A tyrosine, the only aromatic residue in the site, sits at one edge of a mostly helical surface on the phage gp6-like head-tail connector protein. That surface, a stretch of leucines and isoleucines bordered by charged side chains, was the target for a two-helix minibinder of 72 residues. All structures and binding effects described here were computed, and none were measured.

Target sequence: MLELIKGKLKIDGNEEDTVIQLLIDGAKEALLGSGVPESEKALYKIAVITHVLLNYENQDKSLNVPALKQSLEITILQLRDYNNGDNHESK

Starting binder sequence: SFSEEELKELKRKLKSVGILINYLDWFLRMLEEIAESGEGSEEIRELKEEVEEVKEEMKEKYDNLKEMIESN

Predicted starting complex, target first:
Amino acid sequence: MLELIKGKLKIDGNEEDTVIQLLIDGAKEALLGSGVPESEKALYKIAVITHVLLNYENQDKSLNVPALKQSLEITILQLRDYNNGDNHESK
Amino acid sequence: SFSEEELKELKRKLKSVGILINYLDWFLRMLEEIAESGEGSEEIRELKEEVEEVKEEMKEKYDNLKEMIESN
Repeated sequence: MLELIKGKLKIDGNEEDTVIQLLIDGAKEALLGSGVPESEKALYKIAVITHVLLNYENQDKSLNVPALKQSLEITILQLRDYNNGDNHESK
Repeated sequence: SFSEEELKELKRKLKSVGILINYLDWFLRMLEEIAESGEGSEEIRELKEEVEEVKEEMKEKYDNLKEMIESN
């Protein structure tokens, strides 16, 4: 995950590794506080990465911050649906 | 048949799933951009495949919601 995020941010050295790892850990804590525990689900990985990008790239004008925040919120809600086990798939 | 309130919630859910699909498409394009830099290429390939699977799941959910709304 760290190297993927560095690739997006175009960071070549390791000087930012501690900061980025703190953002990853902070994203996981924020997601847990929103009712989303850590998992191997793709949507969970996406949510962590997006949360990091929003907190690191906040000054990056190439990101559509309002759209990413909305998408992250929807992703959190979908992840909560998976984890609650009370998803009723009415047939 | 669905109540007016139930139909409103189905339409809201349909819109949200549509937004999520577009977001997954954006995320796939971002992963391709990172792959061009040569970093984390095996991790990127695995994640792309996983994201494509979730996108197909969400497209199925979108179609099911649309059918439920249209059959009302």

Each design added mutations to the template, meaning the best binder so far, and was compared with it.

The first design combined L20Y, Y23L and K61Q. Binder Leu20 had rested against target Ile74 and Gln78, and Lys61 had hydrogen-bonded to that glutamine. Binder Tyr23 had lain among target Ile46, Thr50, Leu68 and Ser71, hydrogen-bonding to the threonine. Predicted binding was far weaker. No reliable pose emerged, so the loss could not be traced to any one mutation.

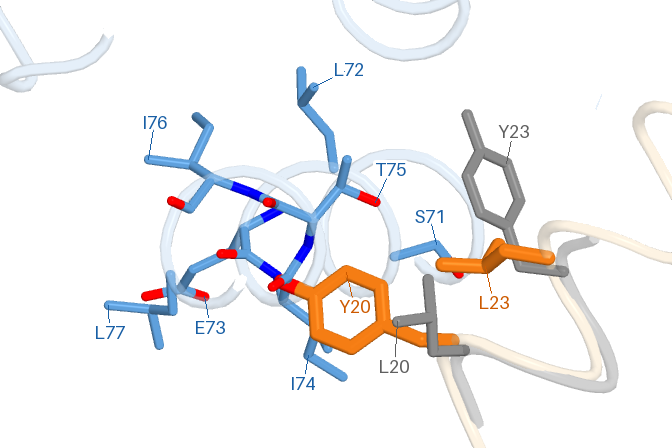
Y23L and L20Y laid onto the template's pose near target Ser71, Ile74 and Thr75, with old side chains gray, new ones orange and target residues blue. In every panel, a dashed line is a polar contact in that particular model; the discussion ignores those that don't recur across predictions.

K13T and I34W replaced a lysine that formed a salt bridge with target Asp81 and an isoleucine touching target Leu4, Gly7 and Lys8. The pair was predicted to impair binding severely. Thr13 made no lasting contact, and Trp34 reached only Gly7. The missing charge, a poorly fitting ring or both may have been responsible.

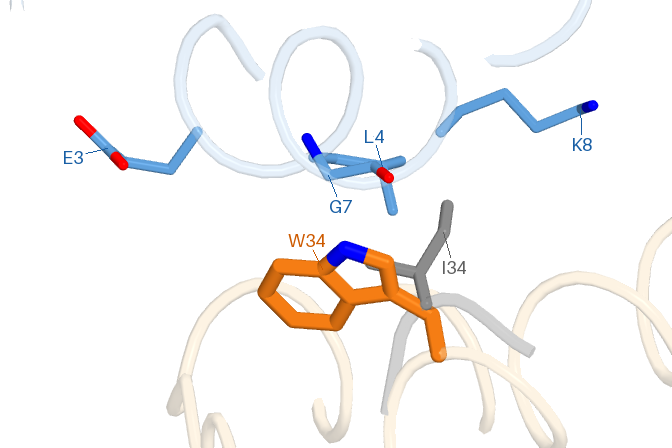
I34W beside target Glu3, Leu4, Gly7 and Lys8.

S16I changed a small polar residue in the binder's first helix that lay against target Ile74. Predicted binding weakened. The isoleucine only grazed Ile74, and binder Met58 lost contact with target Gln78. A bulkier, branched side chain may have nudged the helices out of position.

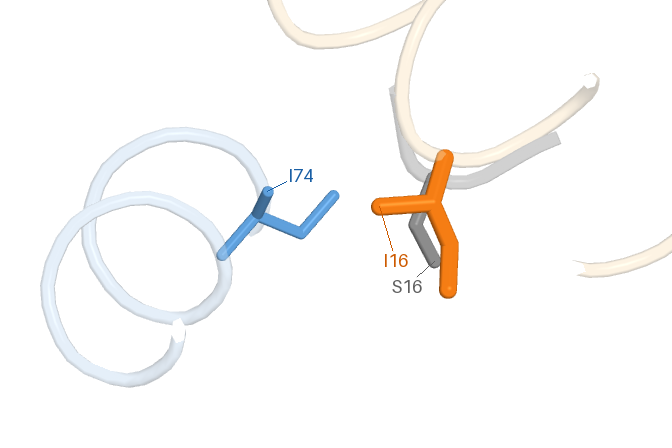
S16I next to target Ile74.

E39R reversed a charge in the binder's loop, where Glu39 had sat close to the likewise negative target Asp12. This was predicted to improve binding, and the design became the template. Arg39 formed a salt bridge with Asp12 and lay along target Gly7 and Lys10, so a repulsion had probably become an attraction.

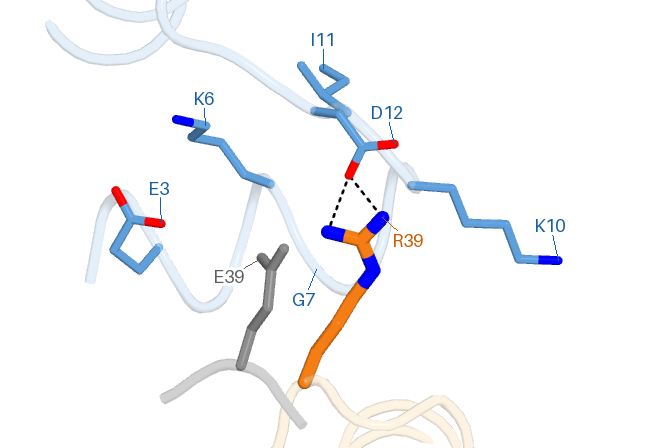
E39R with target Gly7, Lys10, Asp12 and their neighbors.

Next came F2Y, S16N and V51T. Binder Phe2 had no lasting target contact, Ser16 touched target Ile74, and Val51 touched target Ile46. Predicted binding was stronger, and all three were carried forward. The new residues kept the same partners, and Tyr2 stayed off the interface. Elsewhere, binder Leu47 gained contact with target Ala42, while Lys13 lost its bridge to target Asp81. These shifts did not clearly explain the gain.

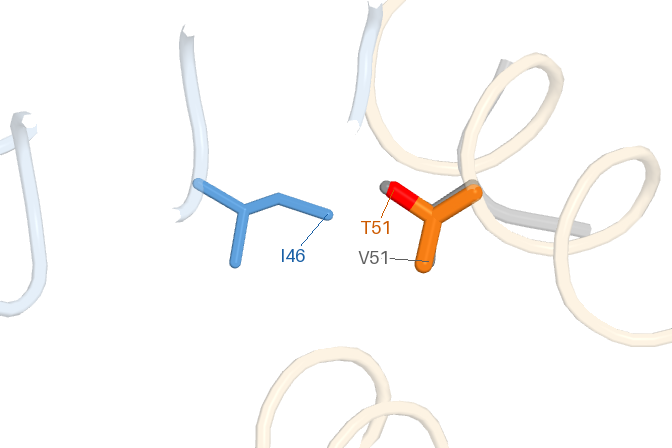
V51T against target Ile46.

N16L, E43L and V54L introduced three leucines. Binder Asn16 had touched target Ile74, and Val54 target Leu43. Binder Glu43 had leaned on target Leu4 and hydrogen-bonded to the backbone of target Met1. Binding was predicted to be much weaker. The leucines kept those neighbors, but the hydrogen bond was gone, and the binder's packing against target Gln78 and Tyr82 loosened. Extra bulk at 16 or 54 may have pushed that end away.

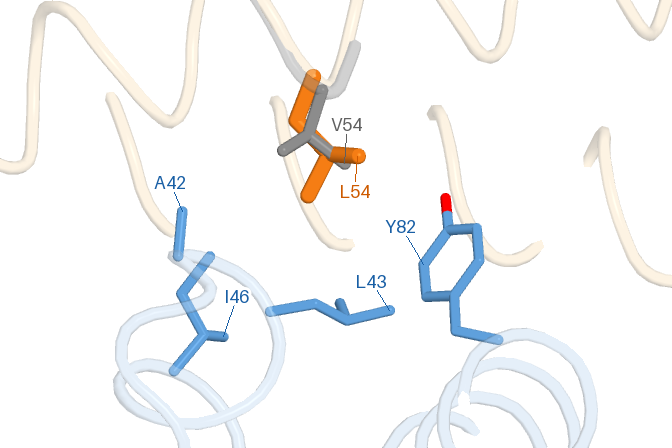
V54L among target Ala42, Leu43, Ile46 and Tyr82.

I19F and R39Q altered an isoleucine touching target Ile74 and the arginine paired with target Asp12. Together they were predicted to impair binding. Phe19 spread across target Gln70, Ser71 and Ile74, but Gln39 merely brushed Gly7. Losing the salt bridge plausibly outweighed anything the ring added, although neither mutation was tried alone.

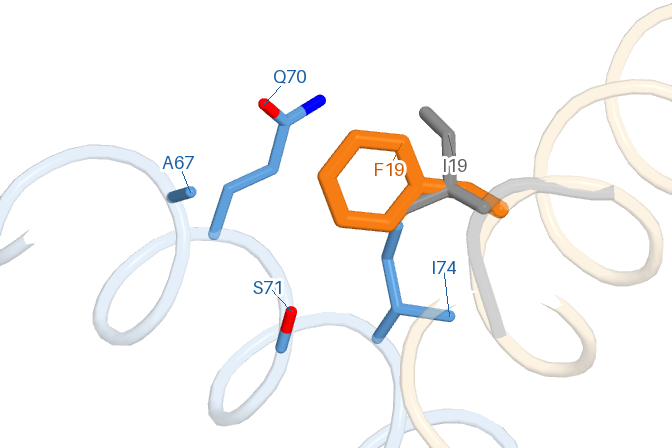
I19F near target Ala67, Gln70, Ser71 and Ile74.

L24K put a charge in place of a binder leucine that only skimmed target Leu43 and Ile46. Predicted binding fell sharply, and the complex could no longer be modelled with confidence. Despite its light contacts, this position faces hydrophobic residues, where a lysine would probably shed water without finding a partner. It may also have disturbed the binder's own core.

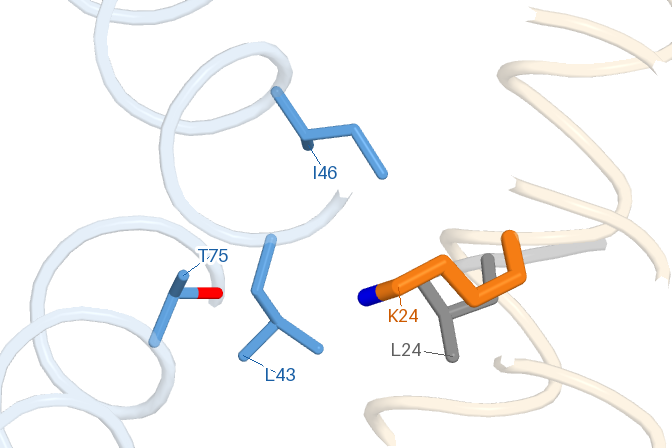
L24K with target Leu43, Ile46 and Thr75.

N16E and I34M changed the asparagine against target Ile74 and the isoleucine now touching target Gly7 and Lys8. The result was weaker predicted binding. Glu16 still met Ile74, and Met34 added target Leu4, but binder Leu31 lost Leu4 and Arg39 lost target Lys10. The methionine may have displaced its neighbors, or the new charge may have suited Ile74 poorly.

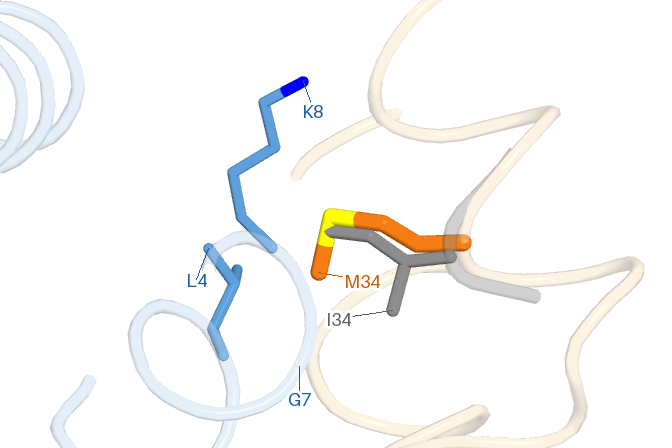
I34M beside target Leu4, Gly7 and Lys8.

F27I removed a binder ring that lay over target Ile46 and Ile49. Predicted binding was essentially unchanged, and the template stayed. Ile27 held on to Ile46 alone, suggesting that reaching Ile49 contributed little.

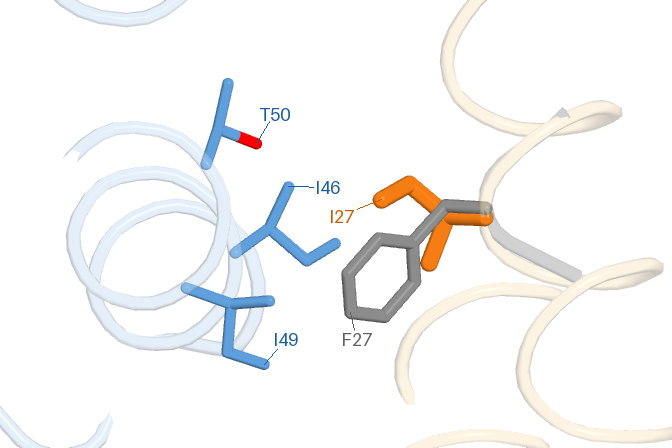
F27I facing target Ile46, Ile49 and Thr50.

L31W enlarged a binder residue that rested on target Leu4. The mutation was predicted to impair binding. Trp31 turned toward target Ile46 and Ile49 instead, while binder Glu43 lost its hydrogen bond to target Met1 and Glu50 its salt bridge to target Lys45. Making room for the ring apparently cost more than its new contacts returned.

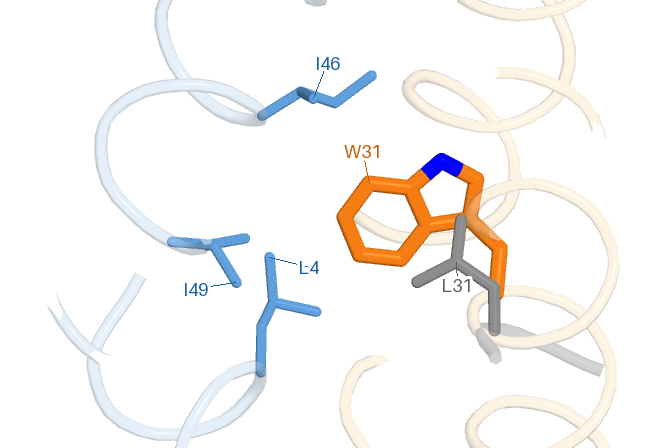
L31W among target Leu4, Ile46 and Ile49.

E60V replaced a second-helix glutamate that had no steady contact with the target. It made no appreciable difference to predicted binding and was not kept. The valine also stayed clear of the target, which probably explains the indifference.

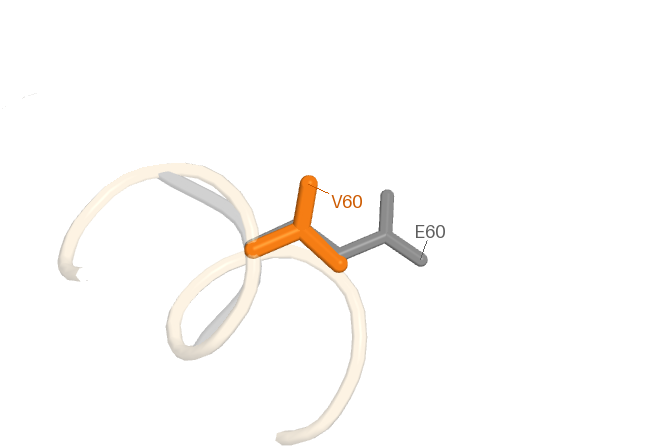
E60V, with no target residue close enough to draw.

Y23F and I44T took the hydroxyl off the tyrosine hydrogen-bonded to target Thr50 and shortened an isoleucine touching target Leu4. Predicted binding was stronger, making this the new template. Phe23 kept its place among target Ile46, Thr50, Leu68 and Ser71, while Thr44 hardly reached Leu4. The hydrogen bond was evidently dispensable, perhaps because it never repaid the cost of burying a hydroxyl.

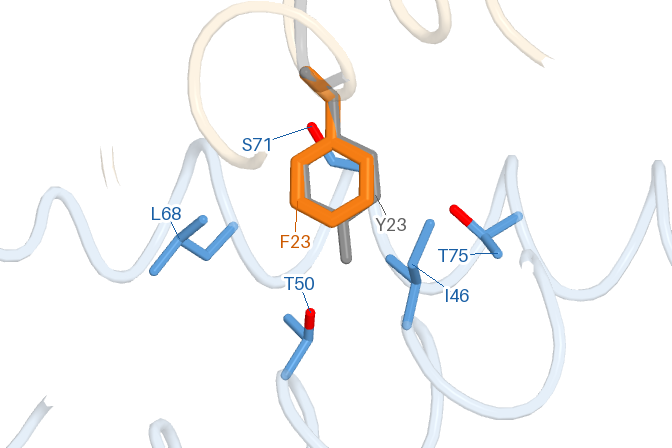
Y23F surrounded by target Ile46, Thr50, Leu68, Ser71 and Thr75.

I34F put a ring where the isoleucine met target Gly7 and Lys8. Binding was predicted to weaken. Phe34 touched target Glu3, Leu4 and Gly7 but left Lys8. Binder Arg39 lifted off Gly7 and Lys10, despite gaining a bridge to Glu3, and binder Trp26 lost target Leu63. Along with the tryptophan and methionine designs, this suggested that larger side chains here disturb the surrounding fit.

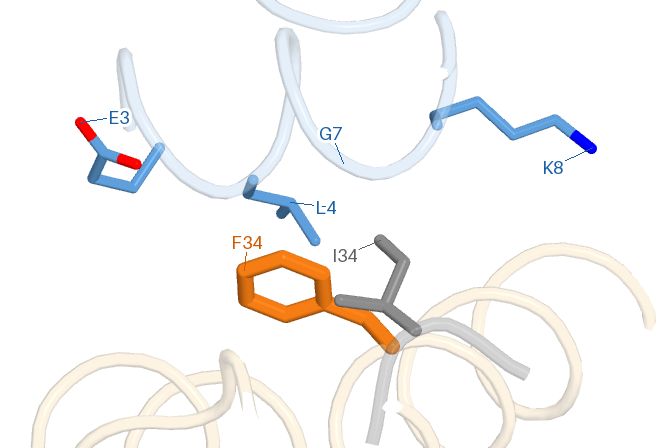
I34F beside target Glu3, Leu4, Gly7 and Lys8.

V17A trimmed a binder valine with no lasting target contact, and T44I reverted the threonine at the fringe of target Leu4. Predicted binding held level, so neither was adopted. Ala17 stayed off the interface, and Ile44 regained contact with Leu4. Unless the two effects cancelled, position 44 mattered little, pointing to Y23F as the likelier source of the earlier gain.

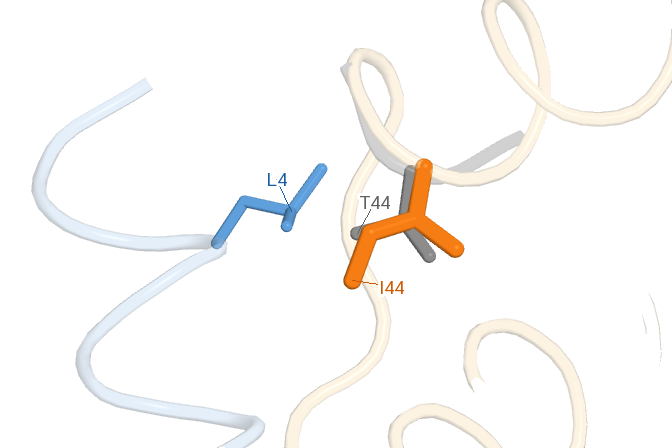
T44I next to target Leu4.

F27V, E50Q and E53Q changed the ring over target Ile46 and Ile49, the glutamate paired with target Lys45, and a glutamate with no steady partner. Predicted binding stayed about the same, and so did the template. Val27 touched only Ile46, Gln50 just brushed target Ala42 and Lys45, and Gln53 remained free. Both the ring and this salt bridge therefore seemed expendable.

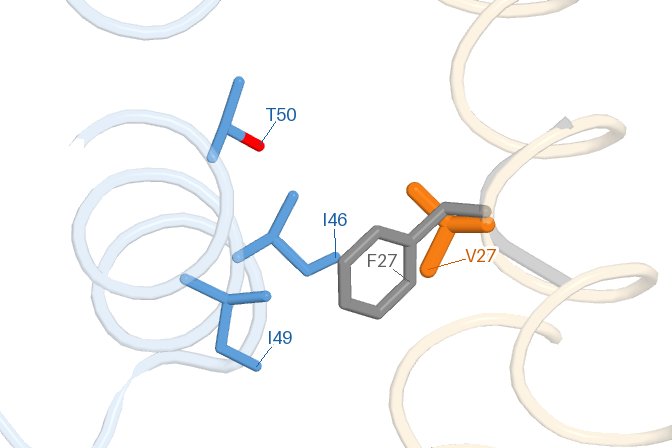
F27V facing target Ile46, Ile49 and Thr50.

The best design overall was the template that arose from Y23F and I44T, carrying F2Y, S16N, E39R and V51T as well. Its modelled interface was confident, and its predicted binding was far stronger than that of the starting binder.

Final binder sequence: SYSEEELKELKRKLKNVGILINFLDWFLRMLEEIAESGRGSEETRELKEETEEVKEEMKEKYDNLKEMIESN

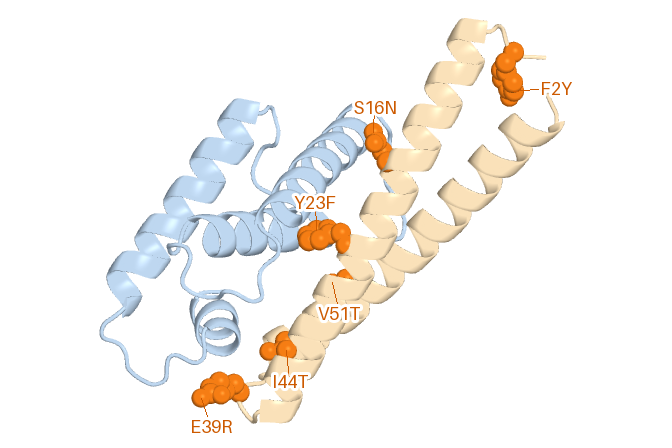
The final complex, with the target pale blue, the binder pale orange and side chains that differ from the start shown as orange spheres.

The predictions favored a hydrophobic center with well-placed polar edges. At the center, the preferred design set phenylalanine at binder position 23 among target Ile46, Thr50, Leu68 and Ser71, with leucine at 24 and tryptophan at 26 against target Leu63 and Leu68. Position 27 accepted smaller hydrophobic residues that still reached target Ile46. Near the target's first helix, the predictions favored leucine at 31, isoleucine at 34 and, most clearly, arginine at 39 opposite Asp12. Position 16, beside target Ile74, did best with a small, neutral, polar residue. The best design also kept binder Leu20, Glu57, Met58 and Lys61 against target Gln78, Asp81 and Tyr82, although these were not tested individually.

The changes to avoid, by these predictions, were lysine at 24, a negative charge facing target Asp12, large rings at 31 or 34, and bulky hydrophobic residues at 16. Larger side chains often found new contacts while costing their neighbors existing ones.